Editing a nanobody against a HicA family toxin

The site posed a mixed chemical problem. On this bacterial type II toxin-antitoxin system HicA family toxin, aromatic and aliphatic side chains lay among lysines, asparagines and aspartates, across helices and an adjoining loop. A binder had to cover the greasy surface without stranding the polar groups that it displaced from water. All structures and outcomes here were computed, and none was measured.

Target sequence: MAKKKKREFYRKNFADLSIKIPWKYFKDILIKNFGFEMESKRGSVRVFVREDQRFTVHKPHGKGDSFVSKWARKRAIEVLDALGLLDKEN

Starting nanobody sequence: EVQLVESGGGLVQPGGSLRLSCTTSTSIDSFFSTGWYRQAPGKQRELVASISVDGITDYADSMKGRFTISRDNARNTVFLEMNNLTTEDTAVYYCNALGPEGGRVFEEYWGQGTQVTVSS

A model of the two together, with the target as the first chain:
């Protein structure tokens, strides 16, 4: 896949706040695809760690299909950009 | 609508090989990931292998070294090459894709499955 199309996928579908992402896929994408470690803290607090980057999110509350907040998704994209993980060359 | 069509299943002897194919009705670049699950009689459906839009692969531990996932974006096809098959690999193999194609929610799409039977 071309580098431009790969970045467009994440901008369009992962960062687009009109698209809902269940927590399980958000977590699995960060851990399995992007190599983060996740630490469970008290309550709903989850910390994603990779290299010199870390960011904290709240696991969504509610029954059934728990969706990741827009804030958590924006933070994830910012950290992925900072790590250079949205480019094919990295 | 999203359609996933598997092919390549069949009967094979222990130690043999098979190549499964899954053709998608839309570009495989429209999904976050595509891959394969399997379900043996009396067992839960389990991941076999997946490949993300980034080319990142994920294999279940029991398939390590024997199975290879790959894709041909030009043909909207994802492949599973299976080598050194044993009777424990007998299952229905399902193509799977993850993403918001056709909707505004990340969700999983499934093919109808293809039977793989390993028997001497």
């Amino acid at each position: 896949m071309a580098k431009k199309k790969k970045r467009e996928f994440y901008r369009k579908n992962f960062a687009d706040l009109s698209i809902k992402i269940p927590w399980k896929y958000f977590k699995d994408i960060l851990i399995k695809n992007f190599g983060f470690e996740m630490e469970s803290k008290r309550g709903s607090v989850r910390v994603f760690v990779r290299e010199d980057q870390r960011f904290t999110v709240h696991k969504p509350h509610g029954k059934g299909d728990s969706f990741v907040s827009k804030w958590a998704r924006k933070r994830a994209i910012e950290v992925l950009d900072a790590l250079g993980l949205l480019d094919k060359e990295n | 609508e999203v359609q996933l069509v598997e092919s390549g299943g069949g009967l094979v002897q222990p130690g043999g090989s098979l190549r499964l194919s899954c053709t998608t009705s839309t570009s495989i670049d429209s999904f976050f990931s595509t891959g394969w699950y399997r379900q043996a009689p009396g067992k839960q459906r389990e991941l076999v292998a997946s490949i993300s839009v980034d080319g990142i692969t994920d294999y279940a531990d029991s398939m390590k070294g024997r199975f290879t996932i790959s894709r041909d974006n030009a043909r909207n096809t994802v492949f599973l090459e299976m080598n050194n098959l044993t009777t424990e690999d007998t299952a229905v193999y399902y193509c799977n894709a993850l993403g918001p194609e056709g909707g505004r929610v990340f969700e999983e799409y499934w093919g109808q499955g293809t039977q793989v039977t390993v028997s001497s």

Numbering ran sequentially along each chain and followed no antibody scheme. In the starting model, binder F32 in CDR1 and V53 in CDR2 rested against target F9 and Y10, while CDR3 ran alongside target I19, K20, I21 and Y25. Every edit was to the binder, and each trial was built on and compared with the incumbent, the best design up to that point.

Trial 1. The binder was modified by S30→V and V53→W, and its predicted affinity fell. In the incumbent, S30 in CDR1 only grazed target F9, whereas V53 sat against target F9 and Y10. The variant could not be placed reliably on the target. Tryptophan may have been too bulky for the space that valine occupied, but the paired edits could not be separated. Neither was kept.

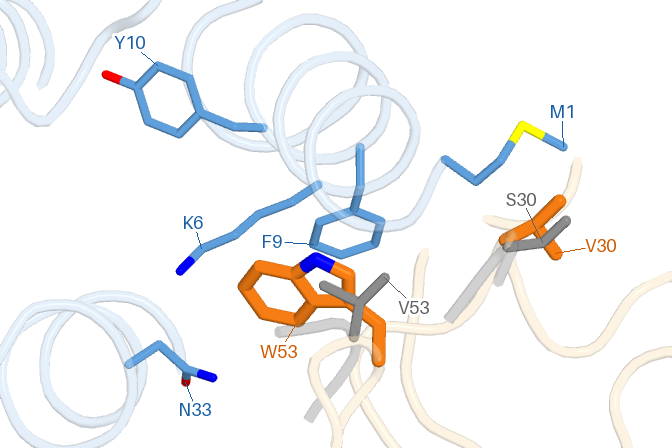
V53→W and S30→V near target K6, F9, Y10 and N33, with old side chains in gray, new ones in orange and target residues in blue. Dashes in these pictures mark polar contacts in a single prediction; the text follows the consensus of the predictions, so the two can differ.

Trial 2. The P100→L variant was entered as an improved binder by prediction. At this CDR3 position, leucine touched target N13 and I19, just as proline had. Binder D29 lost its packing against target K5, and binder F106 its contact with target N13. The contacts did not explain the gain, though a flexible hydrocarbon side chain may have fitted I19 better than the proline ring. The variant became the incumbent.

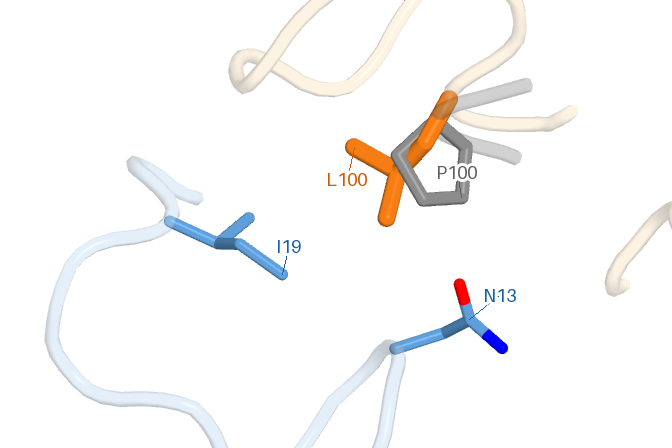
P100→L beside target N13 and I19.

Trial 3. Relative to the incumbent, D58→N with F106→S was predicted to bind far worse. Binder D58 in CDR2 had formed a salt bridge with target K32. F106 in CDR3 had lain against target I19, I21, Y25 and I29, with a main-chain hydrogen bond to target K20. No dependable complex emerged. The edits removed a charge and a broad nonpolar surface together, so either could have been responsible, and both were dropped.

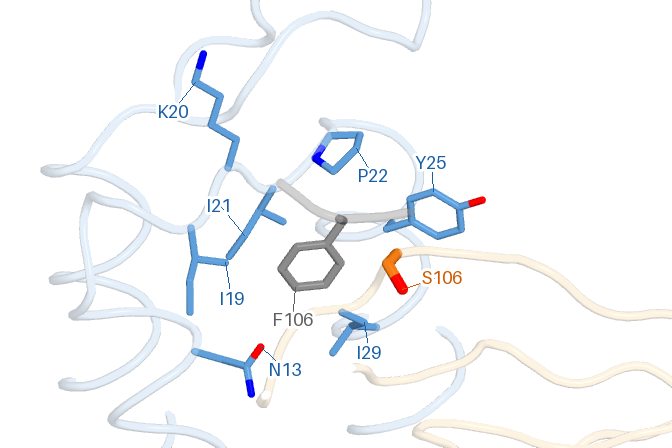
F106→S with target I19, K20, I21, Y25 and I29.

Trial 4. The check on V53→I returned a large drop in predicted affinity. Valine had nestled against target F9 and Y10, and adding a single methylene left the binding mode unresolved. Together with trial 1, this suggested little spare room beside the aromatic rings, although size did not explain why isoleucine fared worse than the tryptophan-bearing variant. Valine stayed.

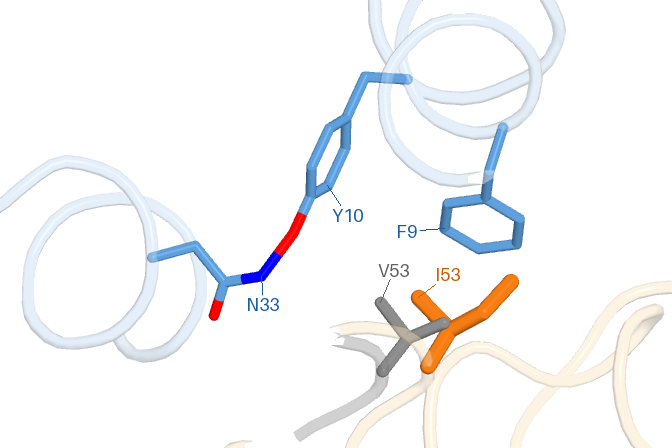
V53→I next to target F9, Y10 and N33.

Trial 5. The model suggested that F32→L with R104→Y left affinity much lower than before. The ring of binder F32 had contacted target F9, Y10, N13 and I29, and its backbone had hydrogen-bonded to target N33. R104 in CDR3 had paired its main chain with that of target K20. The variant found no convincing placement. Leucine plausibly covered less of the aromatic patch, but its effect was not isolated, and the pair was discarded.

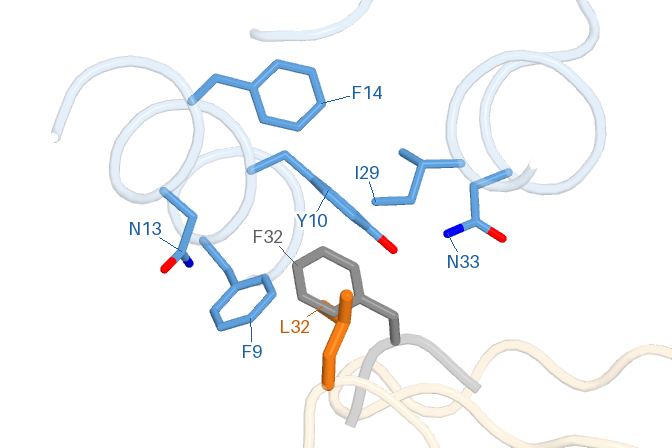
F32→L among target F9, Y10, N13, F14, I29 and N33.

Trial 6. Under V105→I, the modelled interface became far weaker. Binder V105 in CDR3 had touched target F67, and the isoleucine variant gave no trustworthy structure in which to follow that contact. The extra bulk may have disturbed the main-chain bonds from neighbouring R104 and F106 to target K20, but the contacts did not establish a cause. Valine was retained.

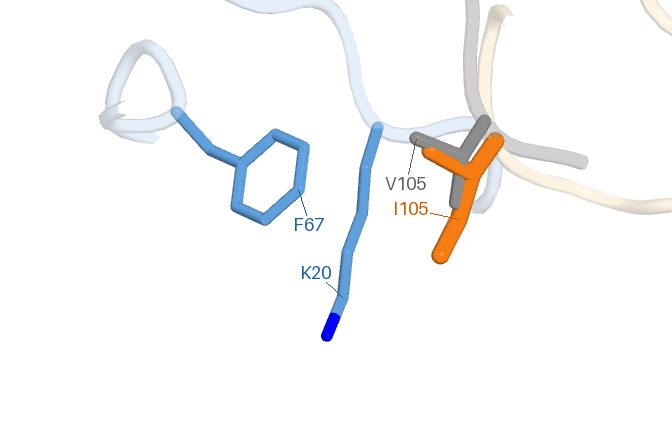
V105→I near target K20 and F67.

Trial 7. With the edit I56→N, the binder's computed affinity fell. Isoleucine in CDR2 had only brushed target K32 and N33, and asparagine instead made glancing contact with target K6. Binder F106 regained its contact with target N13, but the design still lost ground. The amide apparently found no firm partner to repay the lost nonpolar surface, though contacts this light were weak evidence. The incumbent stood.

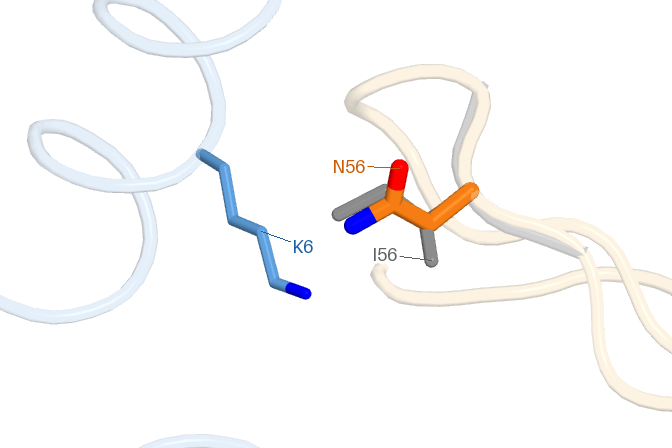
I56→N near target K6, with the old binder laid onto the new pose.

Trial 8. The predicted verdict on F32→G was a severely impaired binder. Glycine removed the ring that had spanned target F9, Y10, N13 and I29, and the complex could no longer be modelled with confidence. It could in principle still make the backbone bond to target N33, so the lost side chain, perhaps with added loop flexibility, was the likely cause. This lone edit tied the loss to position 32, and phenylalanine stayed.

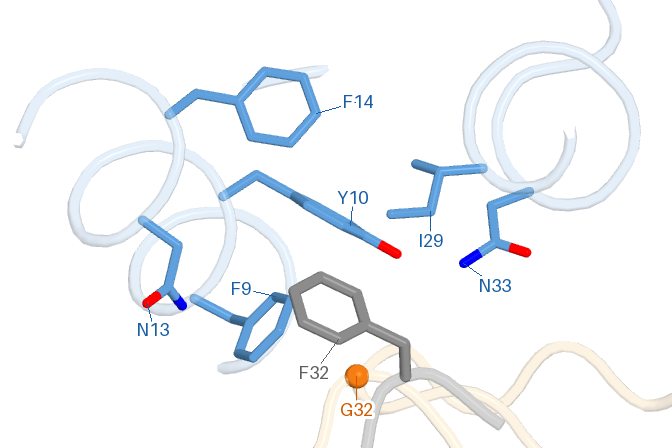
F32→G facing target F9, Y10, N13, F14, I29 and N33.

Trial 9. Against the incumbent, F31→H with R104→N was expected to bind much worse. Binder F31 in CDR1 had just reached target F9, while R104 had bonded to target K20 through its backbone. The variant's position on the target was uncertain. Asparagine could in principle preserve a main-chain bond, so the old contacts offered little explanation. Both edits were set aside.

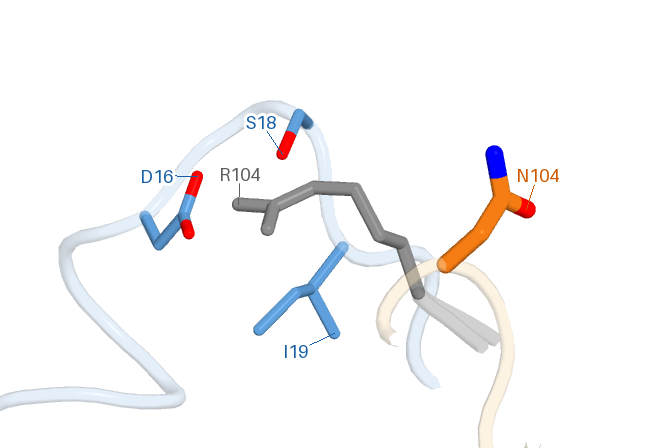
R104→N near target D16, S18 and I19.

Trial 10. For D58→H with L98→F, the computed affinity was sharply down. Binder D58 had paired with target K32, and L98 in CDR3 had leaned on target Y25. No reliable arrangement replaced those contacts. A rigid phenyl ring may have crowded the tyrosine, or the loss of the salt bridge may have mattered, and this trial could not distinguish the two. The incumbent was unchanged.

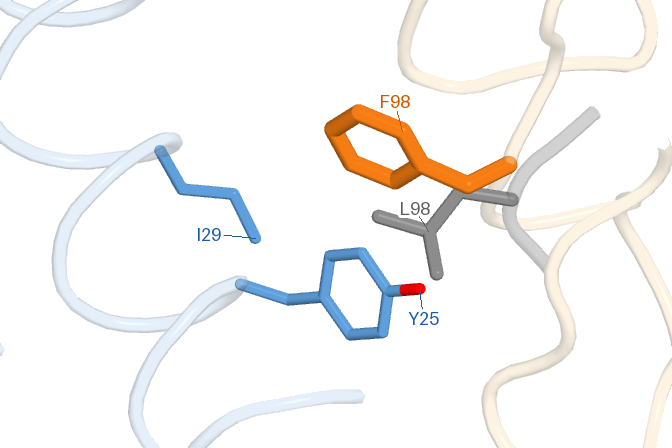
L98→F beside target Y25 and I29.

Trial 11. Modelling indicated that F106→T left affinity far below the incumbent's. The phenyl ring had bridged target I19 and I21 in the loop and target Y25 and I29 in the helix. With threonine, no well-defined complex was obtained. A short, hydroxyl-bearing side chain probably suited this hydrophobic surface poorly, as serine may have in trial 3. The edit was dropped.

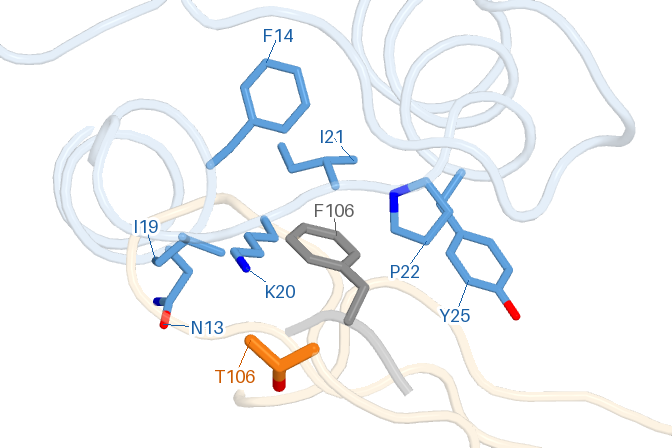
F106→T near target I19, K20, I21 and Y25, with the variant laid onto the earlier design's pose.

Trial 12. Under F32→L and S52→A, the predicted interface weakened greatly. Binder S52 in CDR2 had made only marginal contact with target N33, whereas F32 had been seated against target F9, Y10, N13 and I29. The docking was again indeterminate. A second large loss with leucine at 32 pointed toward the missing ring, although leucine was never tested alone. Neither edit went forward.

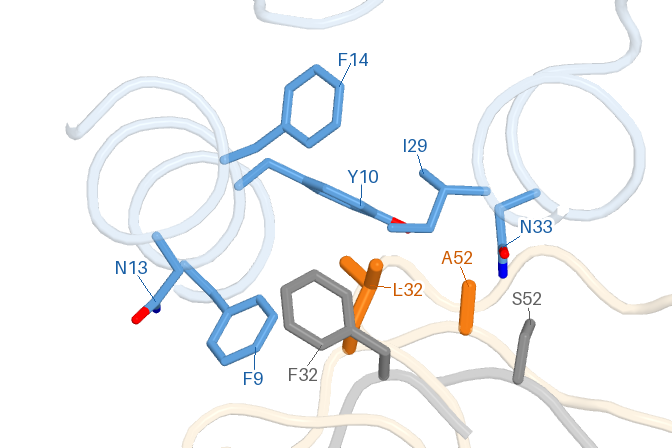
F32→L and S52→A with target F9, Y10, N13, I29 and N33.

Trial 13. The binder was altered by S33→N, and its predicted affinity rose greatly. Serine in CDR1 had made no consistent contact with the target. The new asparagine hydrogen-bonded to target N33, which happened to share its number, and binder D29 gained a salt bridge with target K5. The longer amide, both donor and acceptor, probably reached a partner that serine could not. This variant, carrying L100 and N33, became the incumbent.

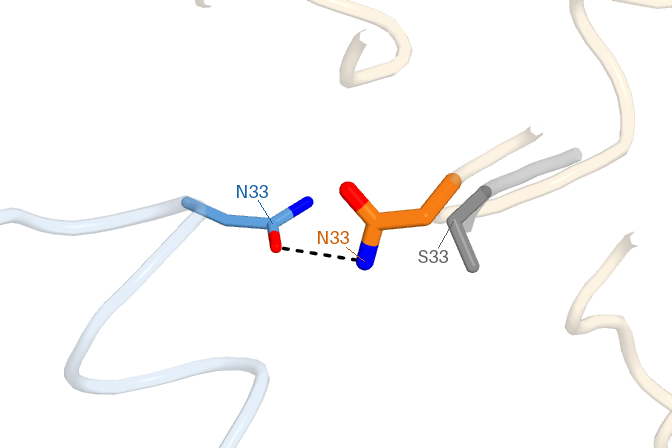
Binder S33→N opposite target N33.

Trial 14. The variant with D58→H and E107→R was logged as a better binder in the prediction. By now binder D58 only skimmed target K32, whereas histidine lay against it. Position 107 in CDR3 made no persistent target contact before or after. Binder N33 added a hydrogen bond to target D28, and the framework engaged target K32, with Y37 hydrogen-bonding to it and L47 resting against it.

A snugger seat for the lysine may have helped, but neither edit could be credited alone. D58→H had also appeared in the large loss of trial 10, with a different partner edit and an earlier incumbent. Both H58 and R107 were carried forward.

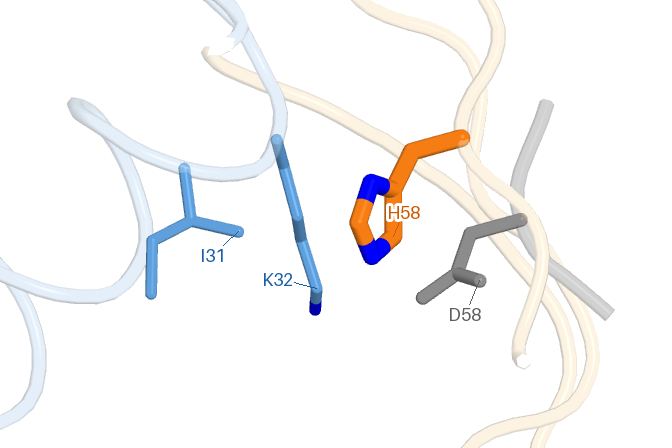
D58→H beside target I31 and K32.

Trial 15. Compared with the incumbent, F32→R with F106→S was predicted to bind far worse. Binder F32 had covered target F9, Y10, N13, F14 and I29, and F106 had covered target I19, I21, P22, Y25 and I29. The variant had no credible binding mode. Putting a charge and a hydroxyl in place of these rings probably mismatched both nonpolar patches, though the share of each was unknown. The pair was rejected.

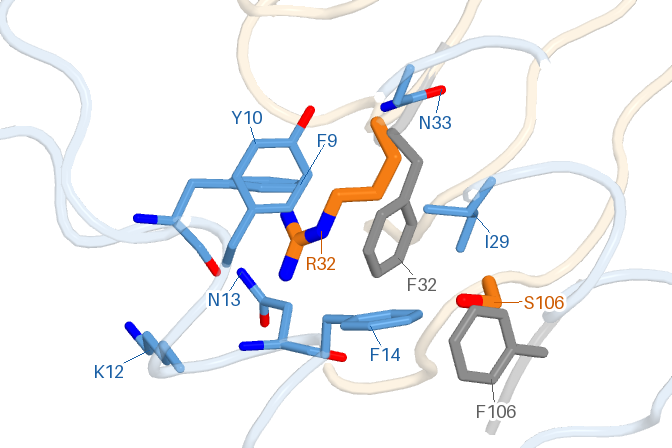
F32→R and F106→S near target F9, Y10, N13, F14 and I29, with the variant laid onto the earlier design's pose.

Trial 16. The readout for F106→L showed predicted affinity down. Leucine kept contact with target I21 and Y25 but gave up target I19, P22 and I29. Main-chain bonds to target K20 reappeared from binder positions 104 and 106, and binder V105 again touched target F67. These gains apparently did not make up for the wider coverage of the ring, and F106 remained.

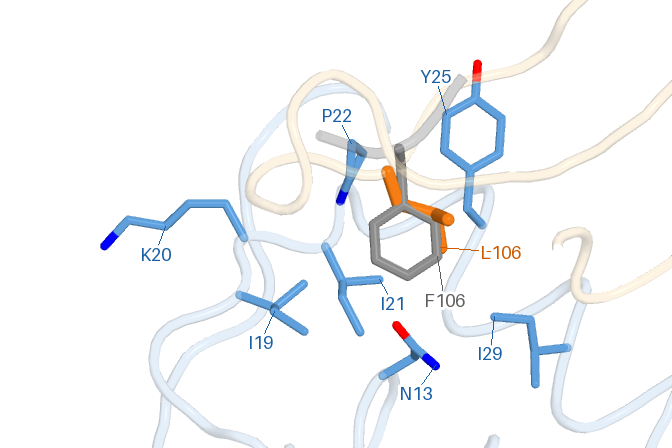
F106→L among target I19, K20, I21, P22, Y25 and I29.

Trial 17. The calculation suggested that L98→D left affinity far lower than before. Leucine had lain against target Y25 and I29. Aspartate kept Y25 and formed a salt bridge with target K24, but lost I29 and put its negative charge close to target D28. Binder N33 lost its bond to D28, and binder F32 shifted from target N13 and F14 toward Y25. Binder D29 and V53 made new polar contacts with target K6. Repulsion and lost hydrophobic cover probably outweighed the new pairings, so leucine stayed.

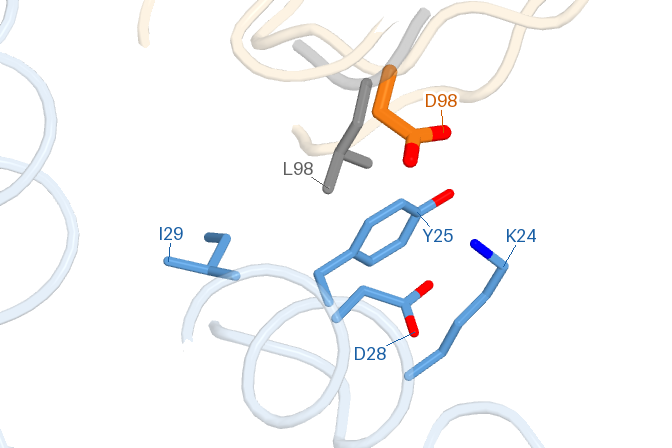
L98→D with target K24, Y25, D28 and I29.

Trial 18. Under D54→V and F106→A, the computed interface became weaker. Binder D54 in CDR2 had formed a salt bridge with target R7 and had both touched and hydrogen-bonded to target Y10, whereas valine met only target K6. Alanine at 106 retained target I21 and Y25, and the K20 and F67 contacts returned as in trial 16. Hydrogen bonds from binder F32 to target N33, binder N33 to target D28 and binder Y37 to target K32 disappeared.

Either edit could have contributed, and neither was kept. Alanine cost less than threonine had, albeit on a different incumbent, so size alone did not explain position 106.

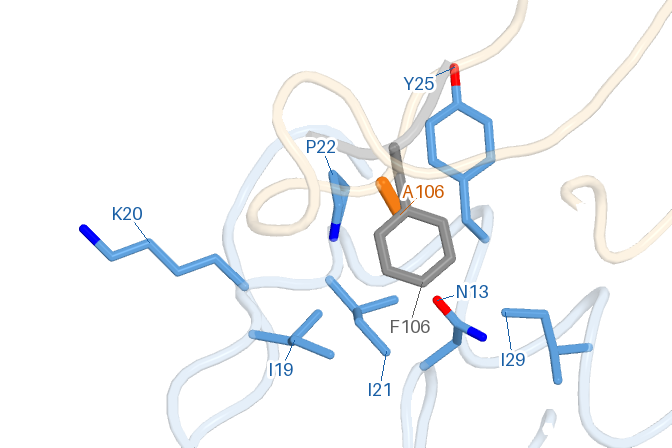
F106→A with target I19, K20, I21, P22, Y25 and I29.

The best design overall came from trial 14 and carried S33→N, D58→H, P100→L and E107→R. It was predicted to bind far better than the starting nanobody, with a confidently modelled interface.

Final nanobody sequence: EVQLVESGGGLVQPGGSLRLSCTTSTSIDSFFNTGWYRQAPGKQRELVASISVDGITHYADSMKGRFTISRDNARNTVFLEMNNLTTEDTAVYYCNALGLEGGRVFREYWGQGTQVTVSS

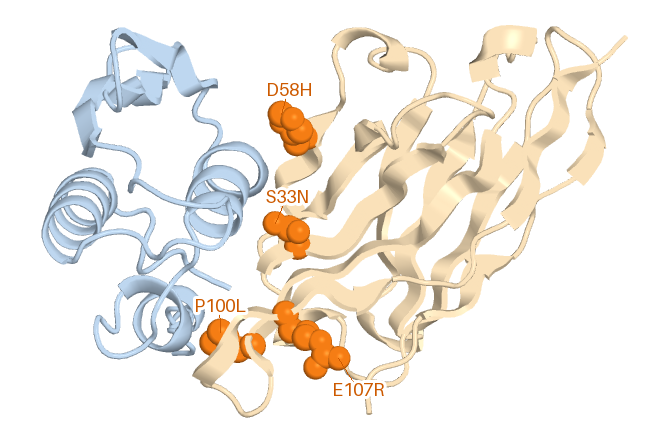
The whole final complex, with the target in pale blue, the binder in pale orange and the side chains that differ from the start as orange spheres.

The predictions favored a binder with two phenylalanine anchors, F32 over target F9, Y10, F14 and I29, and F106 across target I19, I21, P22, Y25 and I29. Around them they favored aliphatic side chains: valine at 53 and 105, isoleucine at 56, leucine at 98 against target Y25 and I29, and leucine at 100 against target N13 and I19.

Among polar positions, the clearest predicted gain came from asparagine at 33, which ultimately bonded to target N33 and D28. The best model also surrounded target K32 with binder Y37, L47, S50 and H58, and paired binder D54 with target R7 and Y10, R104 with target D16 and S18, and E108 with target Y25. Those side chains were never varied alone, so their individual worth was less certain.

The predictions disfavored replacing either anchor ring, enlarging the valines even by one carbon, and placing an acid at 98 near target D28. A new salt bridge or backbone bond did not rescue designs that gave up hydrophobic coverage.